The target is the DprA winged helix domain-containing protein from Xanthomonas hortorum pv. pelargonii.

Target sequence (residues cited without a prefix): MTPRKTDLAVTALQSHRSPLTLLQRRALILADGQRDLATLAQLLGGDAATLVQTLCAMGYLQLGEAGAGAGGIVDSPQFNASQN

Starting antibody Fv (heavy chain H: and light chain L:, each numbered sequentially): VH: EVQLQQSGAEIVRSGASVKLSCAASGFTITDFYIHWVKQRPEQGLEWIGWIVPDDGFTAYAPKFQGKATMTADTSSNTAYLQLSRLTSEDTAVYFCNGSPTEPGSPLEEYWGQGTTLTVSS VL: DVLMTQTPLSLPVSLGDQASISCRSSQSLLNPYGDNALEWYLQKPGQSPKLLIYKASTRVSGVPDRFSGSGSGTDFTLKISRVEAEDLGVYYCFQPRQLPETFGGGTKLEIK

Predicted starting complex, target first:
């Protein structure tokens, strides 16, 4: 089970007027469909299960298997995410 | 006292680079989006981009990609704008702005006083 | 890119007049949260810009109630019910709805 951010989440990350908290931003940035809940919890420094459930309920995350079937991975829009 | 204090006026030769600073006091930049805005003499405002110091994410307007580099130093509570390969088109006042990341109302933004950059030939 | 078109470019007024400034965007500014992501800034001469209104109609704390914003989608208006000397300067609309974030061209509010 590897949470993946939705198009709604990608749009929210690109807006400085979105309703995301800093913790929610961190979770969505890490949720690329390649990290399971245990990995997310480790990187976020705590319990990720409630955070992921909340973000799923808000429409920001979806749960599923990466790369399964035809085009099962939703591409994230490109925005500048690099640290300079 | 909450403020963004920007570095002083710069006169820099064409072709060089410059690094402008925006130091926060009274708040922690990791709680804010830090924006940079350009204003050429007698012209309107242009959005350069924002940086989120907490996670290092940046967004740039396309015309400033390759021209501008935004960074932040959380230990000194300071954001930076570097401009490269300067031309006369870069002569402007540059403002920084802190906009809170936490959702809520009312919205509280802070603006630096602006830094005047003059690019000489 | 979202093009932001302000009219008029210059708005001469007498003190006490009502002023009305239009901002039209090339795309809807309605965001998924039900808000119109449209902001109004005032830049007084020699000063930094200052946020007056966000979400099209919400005044920032401390902004006088003679300032009102309205509109939705692509058409927005800033009204000043009774212009005072401290209101003079250049007004910008701004959209943080999508990247790149963009300003309108500005409207200079000045004395006739």
């Amino acid at each position: 089970m590897t949470p993946r951010k939705t198009d709604l989440a990608v749009t929210a990350l690109q807006s400085h007027r979105s309703p995301l908290t800093l913790l929610q931003r961190r979770a969505l940035i890490l949720a690329d469909g390649q990290r399971d809940l245990a990995t997310l919890a480790q990187l976020l420094g705590g319990d990720a299960a409630t955070l992921v459930q909340t973000l799923c309920a808000m429409g920001y995350l979806q749960l599923g298997e990466a790369g399964a079937g035809a085009g099962g991975i939703v591409d994230s829009p490109q925005f500048n995410a690099s640290q300079n | 006292e909450v403020q963004l204090q920007q570095s002083g006026a710069e006169i820099v030769r064409s072709g060089a680079s410059v690094k402008l600073s925006c130091a926060a006091s009274g708040f922690t930049i990791t709680d804010f989006y830090i924006h940079w805005v350009k204003q050429r003499p007698e012209q309107g405002l242009e959005w350069i981009g924002w940086i989120v110091p907490d996670d290092g994410f940046t967004a740039y307007a396309p015309k400033f990609q390759g021209k501008a580099t935004m960074t932040a130093d959380t230990s000194s509570n300071t954001a930076y704008l570097q401009l490269s390969r300067l031309t006369s088109e870069d002569t402007a006042v540059y403002f920084c702005n802190g906009s809170p990341t936490e959702p809520g109302s009312p919205l509280e933004e802070y603006w630096g006083q602006g830094t005047t950059l003059t690019v000489s030939s | 890119d979202v093009l932001m078109t302000q009219t008029p470019l210059s708005l001469p007024v007498s003190l006490g007049d009502q002023a009305s400034i239009s901002c039209r965007s090339s795309q809807s500014l309605l965001n998924p949260y039900g808000d119109n992501a449209l902001e109004w800034y005032l830049q007084k001469p020699g000063q930094s810009p200052k946020l007056l209104i966000y979400k099209a109609s919400t005044r920032v704390s401390g902004v006088p109630d003679r300032f009102s914003g309205s509109g939705s989608g692509t058409d927005f208006t800033l009204k000043i019910s009774r212009v005072e000397a401290e209101d003079l300067g250049v007004y910008y609309c701004f959209q943080p709805r999508q990247l790149p974030e963009t300003f309108g061209g500005g409207t200079k509010l000045e004395i006739k």

All structures and effects here are computed, not measured, with each outcome resting on how a structure prediction rates the interface.

## Candidate 1

H:Phe57 rests against the target's Phe79 and Ala81, and L:Leu99 against Gln14. What follows from the substitutions H:F57R and L:L99K?

Predicted affinity decreases sharply, and the starting design remains the incumbent. The antibody cannot be placed reliably, so the new contacts are unknown. Trading two hydrophobic side chains for positive ones may suit this arginine-bearing surface poorly.

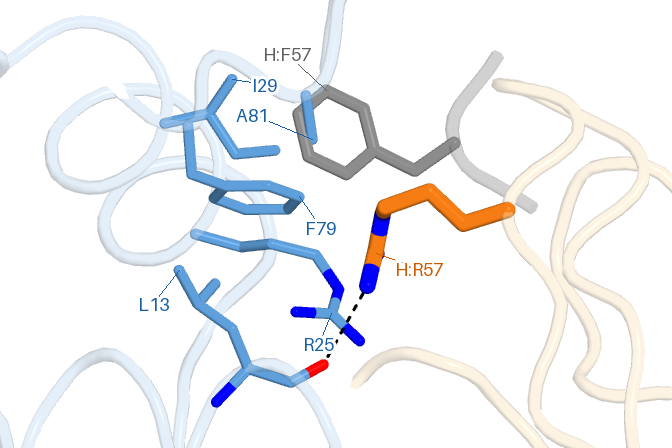
H:F57R is shown with target Arg25, Phe79 and Ala81, the old side chain in gray, the new in orange and target residues in blue. Dashes in these pictures mark polar contacts in a single prediction; only those that persist from model to model count as bonds in the text.

## Candidate 2

H:Ser99 hydrogen-bonds to the target's Arg17, while H:Phe57 meets Phe79 and Ala81. How does leucine fare at both, in H:F57L and H:S99L?

The modelled interaction gets weaker, with no dependable geometry to inspect. Leucine lacks serine's hydroxyl, so a lost bond to Arg17 is plausible, though removing the aromatic ring could also matter.

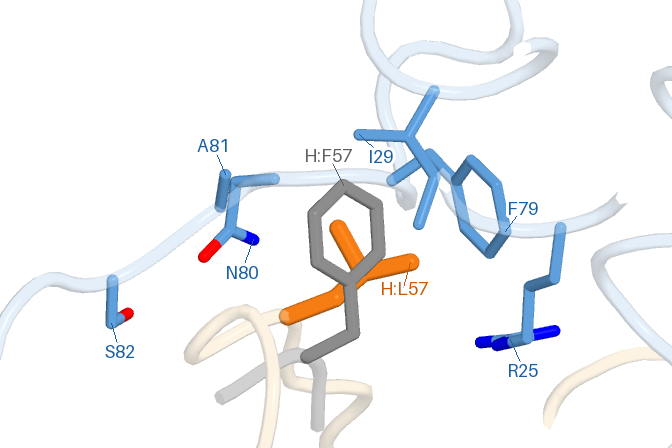
H:F57L is shown with target Ile29, Phe79 and Ala81.

## Candidate 3

H:Asp55 forms a salt bridge with Arg25 and touches Ile29, and H:Leu107 lies against Arg17. What do H:D55L and H:L107Q do?

The pair is predicted to impair binding. The docking is uncertain, but leucine cannot balance the charge of Arg25, which may outweigh any hydrophobic gain near Ile29. The glutamine's share cannot be separated out.

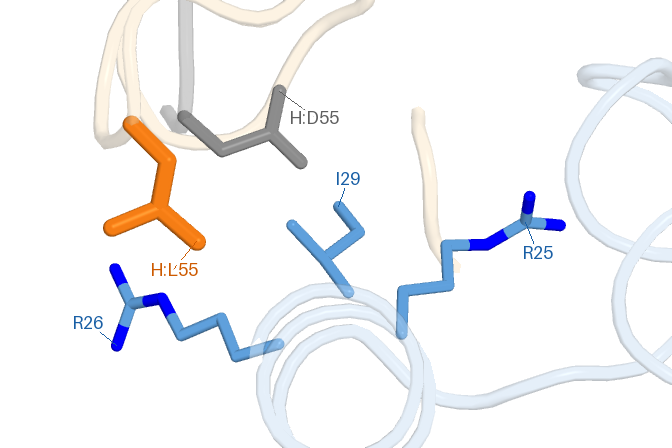
H:D55L is shown with target Arg25, Arg26 and Ile29.

## Candidate 4

H:Val52 only grazes Arg25, whereas H:Ser99 bonds to Arg17. What is the effect of H:V52N with H:S99L?

Predicted affinity decreases, and no trustworthy arrangement emerges. Both candidates containing H:S99L have now lost ground, which suggests that Arg17 prefers a small polar neighbour, although neither tests that substitution alone.

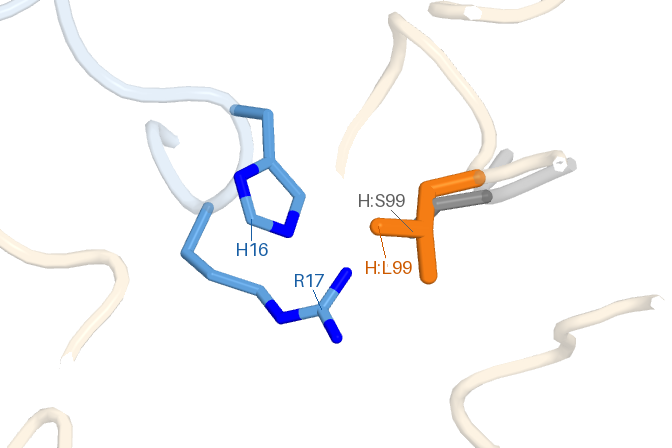
H:S99L is overlaid on the incumbent's pose, with target His16 and Arg17.

## Candidate 5

H:Tyr33 sits against His16 and hydrogen-bonds to Arg25, which H:Val52 brushes. Which way do H:Y33F and H:V52Q move the prediction?

The modelled interaction gets stronger, and this candidate becomes the incumbent. H:Phe33 contacts both His16 and Arg25, while H:Gln52 just reaches Leu22 and Arg25. The antibody shifts, bringing H:Trp50 onto Phe79, and H:Phe57 exchanges Ala81 for Ser76 and Pro77. The tyrosine hydroxyl thus seems dispensable, and the gain may come from this resettling, with neither substitution creditable alone.

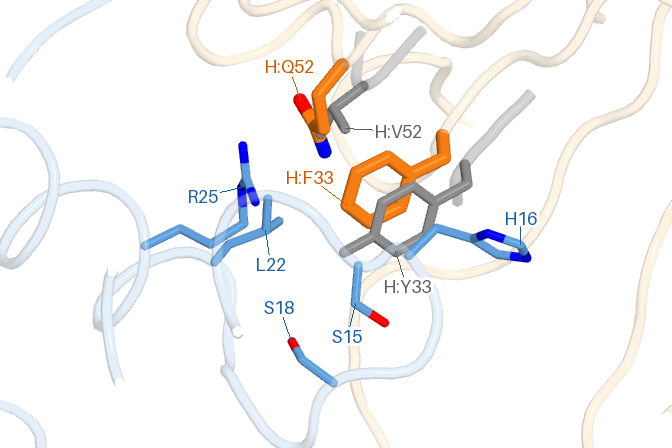
H:Y33F and H:V52Q are shown with target His16, Leu22 and Arg25.

## Candidate 6

H:Phe57 now lies among Ile29, Ser76, Pro77 and Phe79, and H:Thr101 in CDR-H3 touches Leu22. What comes of H:F57S and H:T101V?

Predicted affinity increases, and both substitutions are carried forward. H:Ser57 hydrogen-bonds to Arg25 and keeps contact with Pro77, while H:Val101 stays on Leu22. Serine offers the arginine an acceptor that phenylalanine, leucine and arginine side chains lack. Valine keeps threonine's branched shape but presents a wholly nonpolar face to Leu22. Either feature could account for the gain.

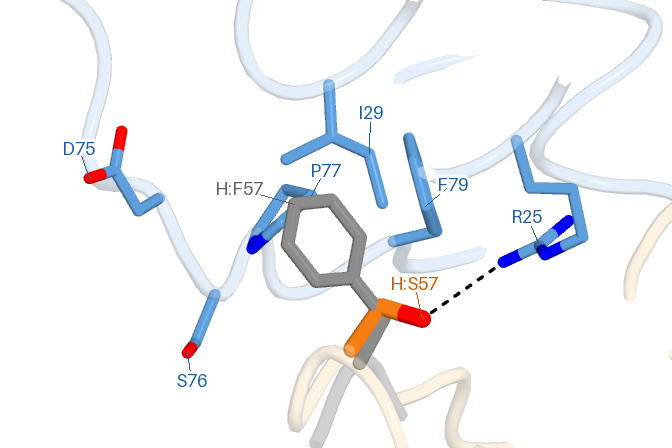
H:F57S is shown with target Arg25, Pro77 and Phe79.

## Candidate 7

H:Asp54 pairs its charge with Arg26 and touches Leu22, while H:Leu107 flanks Arg17. How do H:D54S and H:L107I compare with the incumbent?

They are predicted to impair binding severely. H:Ile107 still meets Arg17, but H:Ser54 has no lasting contact. Nearby, H:Asp55 loses Arg25 and Ile29, and H:Ser57 loses its hydrogen bond. The aspartate probably anchors this stretch of CDR-H2 to the target helix, making it worth more than its own salt bridge.

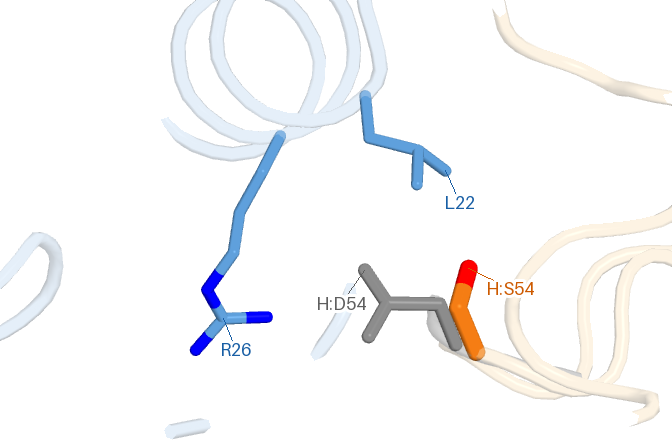
H:D54S is shown with target Leu22 and Arg26.

## Candidate 8

H:His35 contacts His16, and L:Leu99 now reaches Gln14, Phe79 and Ala81. What happens with H:H35F and L:L99N?

Predicted affinity is about unchanged, so the incumbent stays. H:Phe35 retains His16, while L:Asn99 makes no consistent contact. H:Trp50 picks up Ser15 and His16, but other CDR-H2 residues lose links to Ser76 and Pro77. These gains and losses may cancel.

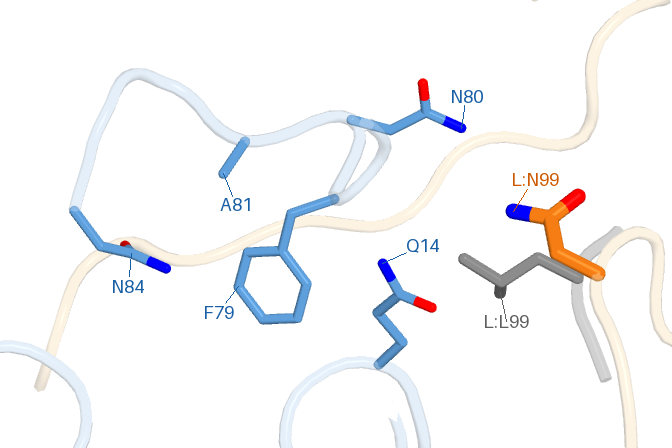
L:L99N is shown with target Gln14, Phe79 and Ala81.

## Candidate 9

H:Thr58 makes backbone-to-backbone hydrogen bonds with Pro77 and Phe79, while L:Val60 in CDR-L2 has no stable contact with the target. What do H:T58I and L:V60A bring?

Together they are predicted to improve binding, and both join the incumbent. H:Ile58 keeps only the Phe79 bond, and L:Ala60 remains uninvolved. H:Trp50 gains His16, whereas H:Asp55 loses its backbone bond to Ser76 and H:Pro103 leaves Pro19 and Leu20. These contacts do not readily explain the gain.

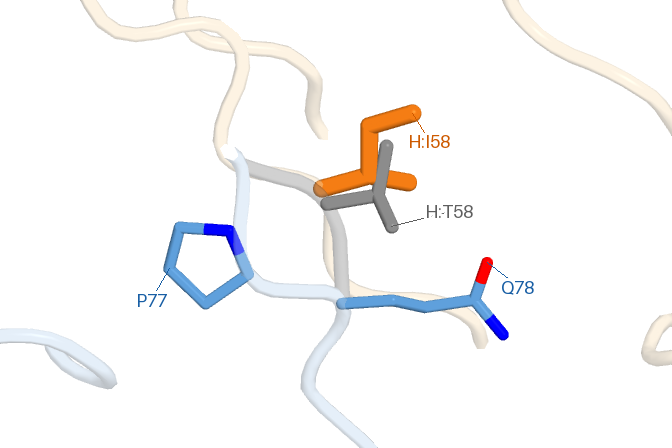
H:T58I is shown with target Pro77 and Gln78.

## Candidate 10

H:Asp31 skims Leu22, and L:Glu39 forms a salt bridge with Arg17. Where do H:D31G and L:E39R lead?

The modelled interaction gets much weaker, leaving the complex poorly defined. Charge reversal is the likelier cause, since it would face Arg17 with another arginine where it had an acid. The glycine removes a further negative charge and may contribute.

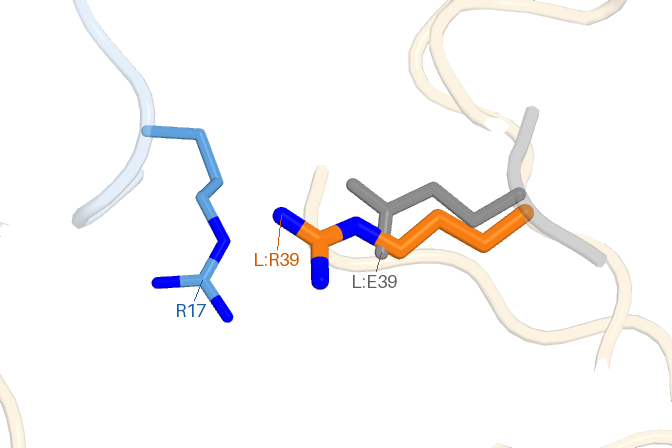
L:E39R is shown with target Arg17.

## Candidate 11

H:Ile58 bonds to Phe79 through its backbone, and L:Tyr33 covers Ser18 and Pro19. What results from H:I58L and L:Y33W?

The modelled interaction holds about level, and neither substitution is kept. L:Trp33 extends its reach to Thr11, Ala12 and Ser15. H:Leu58 retains the Phe79 bond, restores the one to Pro77 and touches Gln78. Other contacts form too, though H:Trp50 loses His16. A broader interface need not raise predicted affinity.

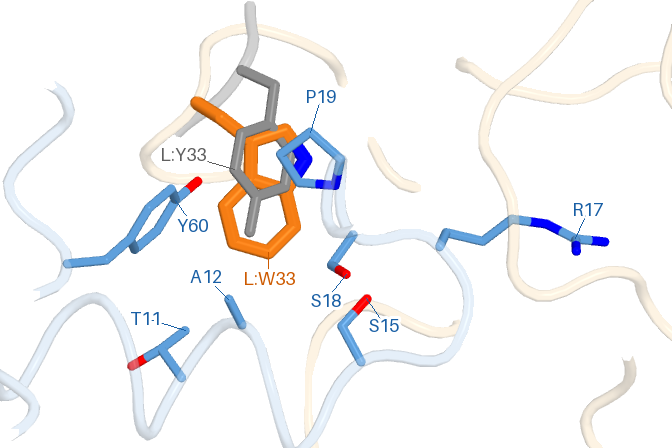
L:Y33W is shown with target Thr11, Ala12, Ser15, Ser18 and Pro19.

## Candidate 12

H:Glu109 and L:Glu39 each form a salt bridge with Arg17. How does the design respond to H:E109Y and L:E39Q?

A large decrease in predicted affinity follows, and the antibody finds no convincing position. Tyrosine and glutamine can hydrogen-bond, but neither carries a charge. Arg17 probably needs charge compensation here, which polarity alone cannot supply.

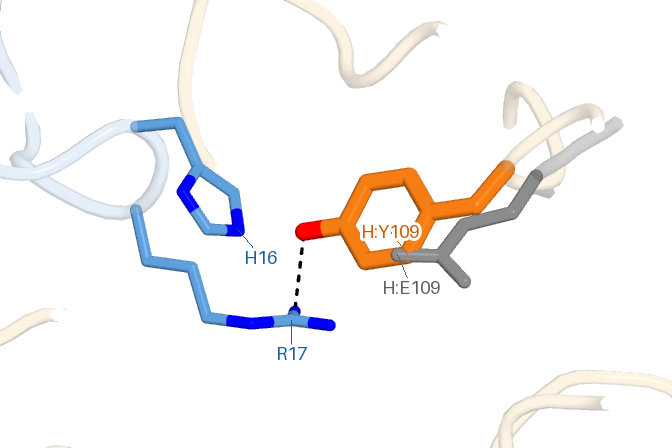
H:E109Y is shown with target His16 and Arg17.

## Candidate 13

L:Pro96 lies against His16 and Arg17, the salt-bridge partner of L:Glu39. What if L:E39Q is combined with L:P96R?

This combination is predicted to impair binding greatly. Its contacts cannot be read with confidence, but removing an acid while adding a bulky cation probably makes the site inhospitable to Arg17, even with H:Glu109 present.

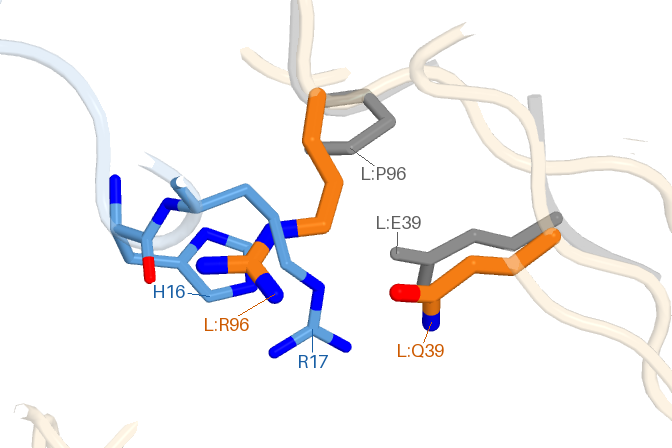
L:P96R and L:E39Q are overlaid on the incumbent's pose, with target His16 and Arg17.

## Candidate 14

H:Val101 rests on Leu22, and L:Phe94 makes marginal contact with His16. What should be expected of H:V101R and L:F94H?

Predicted affinity decreases steeply. H:Arg101 touches Leu22 and bonds to its backbone, but also lies against Arg25, bringing positive charges together. That repulsion may outweigh the new bond. L:His94 has no persistent contact and H:Trp50 loses His16, so disturbed packing there could add to the cost.

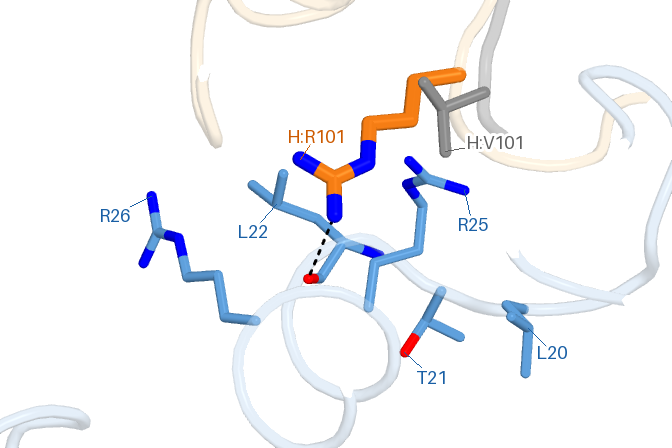
H:V101R is shown with target Leu22, Arg25 and Arg26.

## Candidate 15

H:Ile58 shares a backbone hydrogen bond with Phe79, which H:Ala59 lightly touches. What is the consequence of H:I58Y and H:A59L?

The modelled interaction gets weaker. Both new residues contact Gln78, and H:Leu59 also reaches Gln14, but the bond to Phe79 disappears. Threonine, isoleucine and leucine at H:58 all kept it, so the added bulk at either position may disturb the backbone pairing.

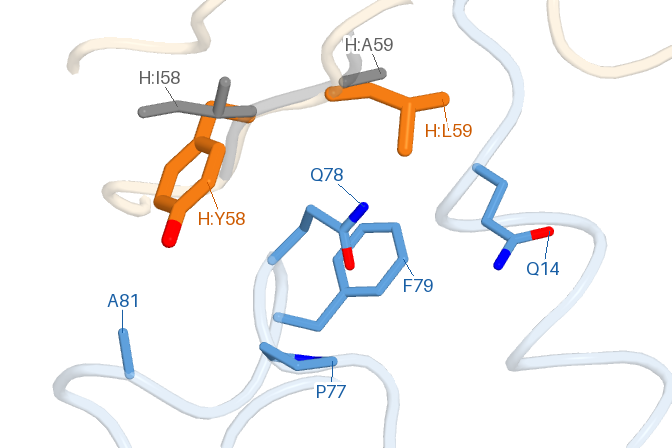
H:I58Y and H:A59L are shown with target Gln14, Gln78 and Phe79.

## Candidate 16

H:Ser57 bonds to Arg25 and touches Phe79, while H:Glu102 lies on Thr21 and bonds to the Leu22 backbone. How do H:S57N and H:E102S perform?

Predicted affinity decreases by a wide margin. H:Asn57 merely brushes Leu13, Arg25 and Ile29, and H:Ser102 bonds to the backbone of Leu20 instead. Although both positions stay polar, side-chain length probably decides whether they can make the original hydrogen bonds.

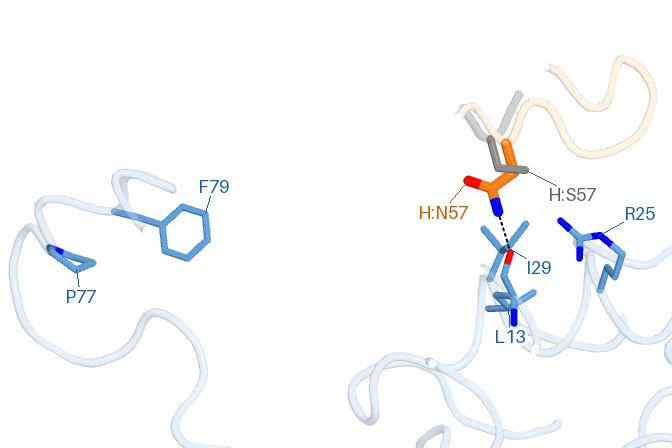
H:S57N is shown with target Leu13, Arg25 and Ile29.

## Candidate 17

H:Asp55 pairs with Arg25 beside Ile29, and H:Glu102 engages Thr21 and Leu22. What changes with H:D55Q and H:E102H?

These substitutions are predicted to impair binding. H:Gln55 contacts Arg26 and Ile29 and makes a backbone bond to Ser76, while H:His102 spreads over Pro19, Leu20 and Thr21, bonding to the Pro19 backbone. However, Arg25 loses both its salt bridge and its bond from H:Ser57. As with H:D55L, the missing negative charge is a likely cause.

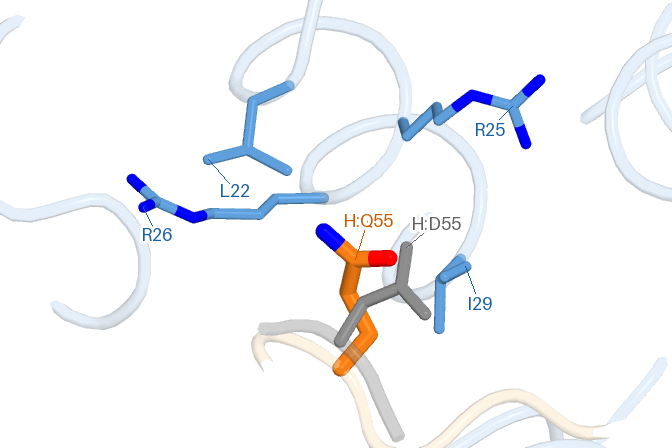
H:D55Q is shown with target Arg25, Arg26 and Ile29.

## Candidate 18

H:Trp50 spans Gln14, His16 and Phe79, and H:Ser99 bonds to Arg17. What do H:W50D and H:S99I produce?

The modelled interaction gets far weaker, and the structure of the complex is too uncertain to interpret. Aspartate is unlikely to fill the space of an indole ring, and isoleucine, like leucine before it, offers Arg17 no hydroxyl. Either loss could be responsible.

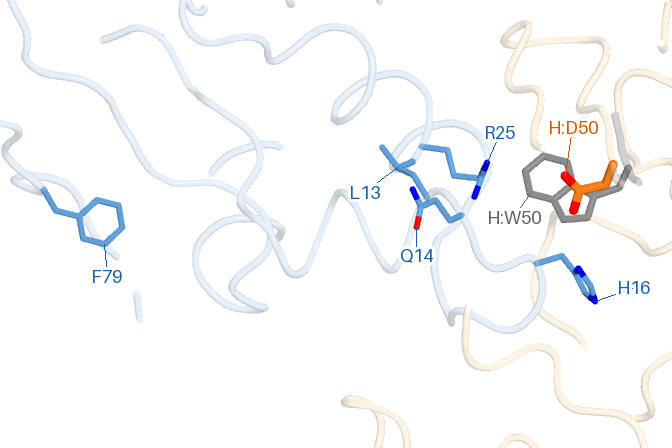
H:W50D is shown with target Gln14, His16 and Phe79.

## The resulting design

Candidate 9 is the overall best, with predicted affinity far above that of the start. It carries H:Y33F, H:V52Q, H:F57S, H:T58I, H:T101V and L:V60A.

Final sequence: VH: EVQLQQSGAEIVRSGASVKLSCAASGFTITDFFIHWVKQRPEQGLEWIGWIQPDDGSIAYAPKFQGKATMTADTSSNTAYLQLSRLTSEDTAVYFCNGSPVEPGSPLEEYWGQGTTLTVSS VL: DVLMTQTPLSLPVSLGDQASISCRSSQSLLNPYGDNALEWYLQKPGQSPKLLIYKASTRASGVPDRFSGSGSGTDFTLKISRVEAEDLGVYYCFQPRQLPETFGGGTKLEIK

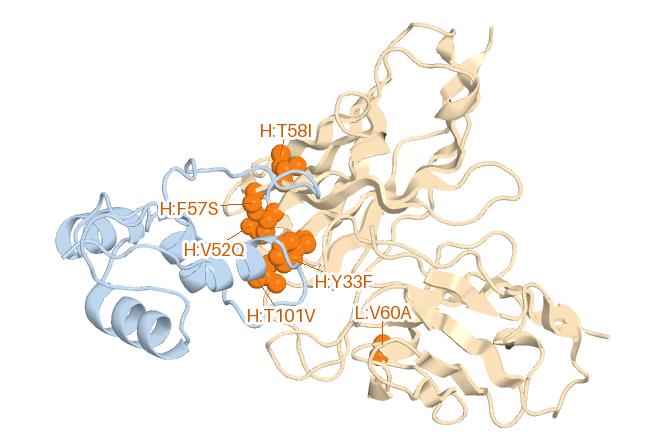
The final complex has the target in pale blue, the binder in pale orange and side chains that differ from the start as orange spheres.

## What the target wants

Because substitutions came in pairs, preferences at single positions are inferences. Above all, the predictions favor acidic partners for the target's arginines: H:Glu109 and L:Glu39 for Arg17, H:Asp55 for Arg25, and H:Asp54 for Arg26. Small hydroxyl side chains complete these sites, H:Ser99 at Arg17 and H:Ser57 at Arg25, while the longer H:Glu102 reaches the Leu22 backbone.

Around these, they favor aromatic rings at H:33 and H:50 against His16, proline at L:96 beside His16 and Arg17, a compact nonpolar residue at H:101 on Leu22, and isoleucine or leucine at H:58 with its backbone bond to Phe79 intact. H:35, L:33 and L:99 appear to allow some variation.

The predictions argue against placing positive charge near Arg17 or Arg25, neutralizing the salt-bridging acids, putting a larger hydrophobic residue at H:99, or enlarging H:58 and H:59 together.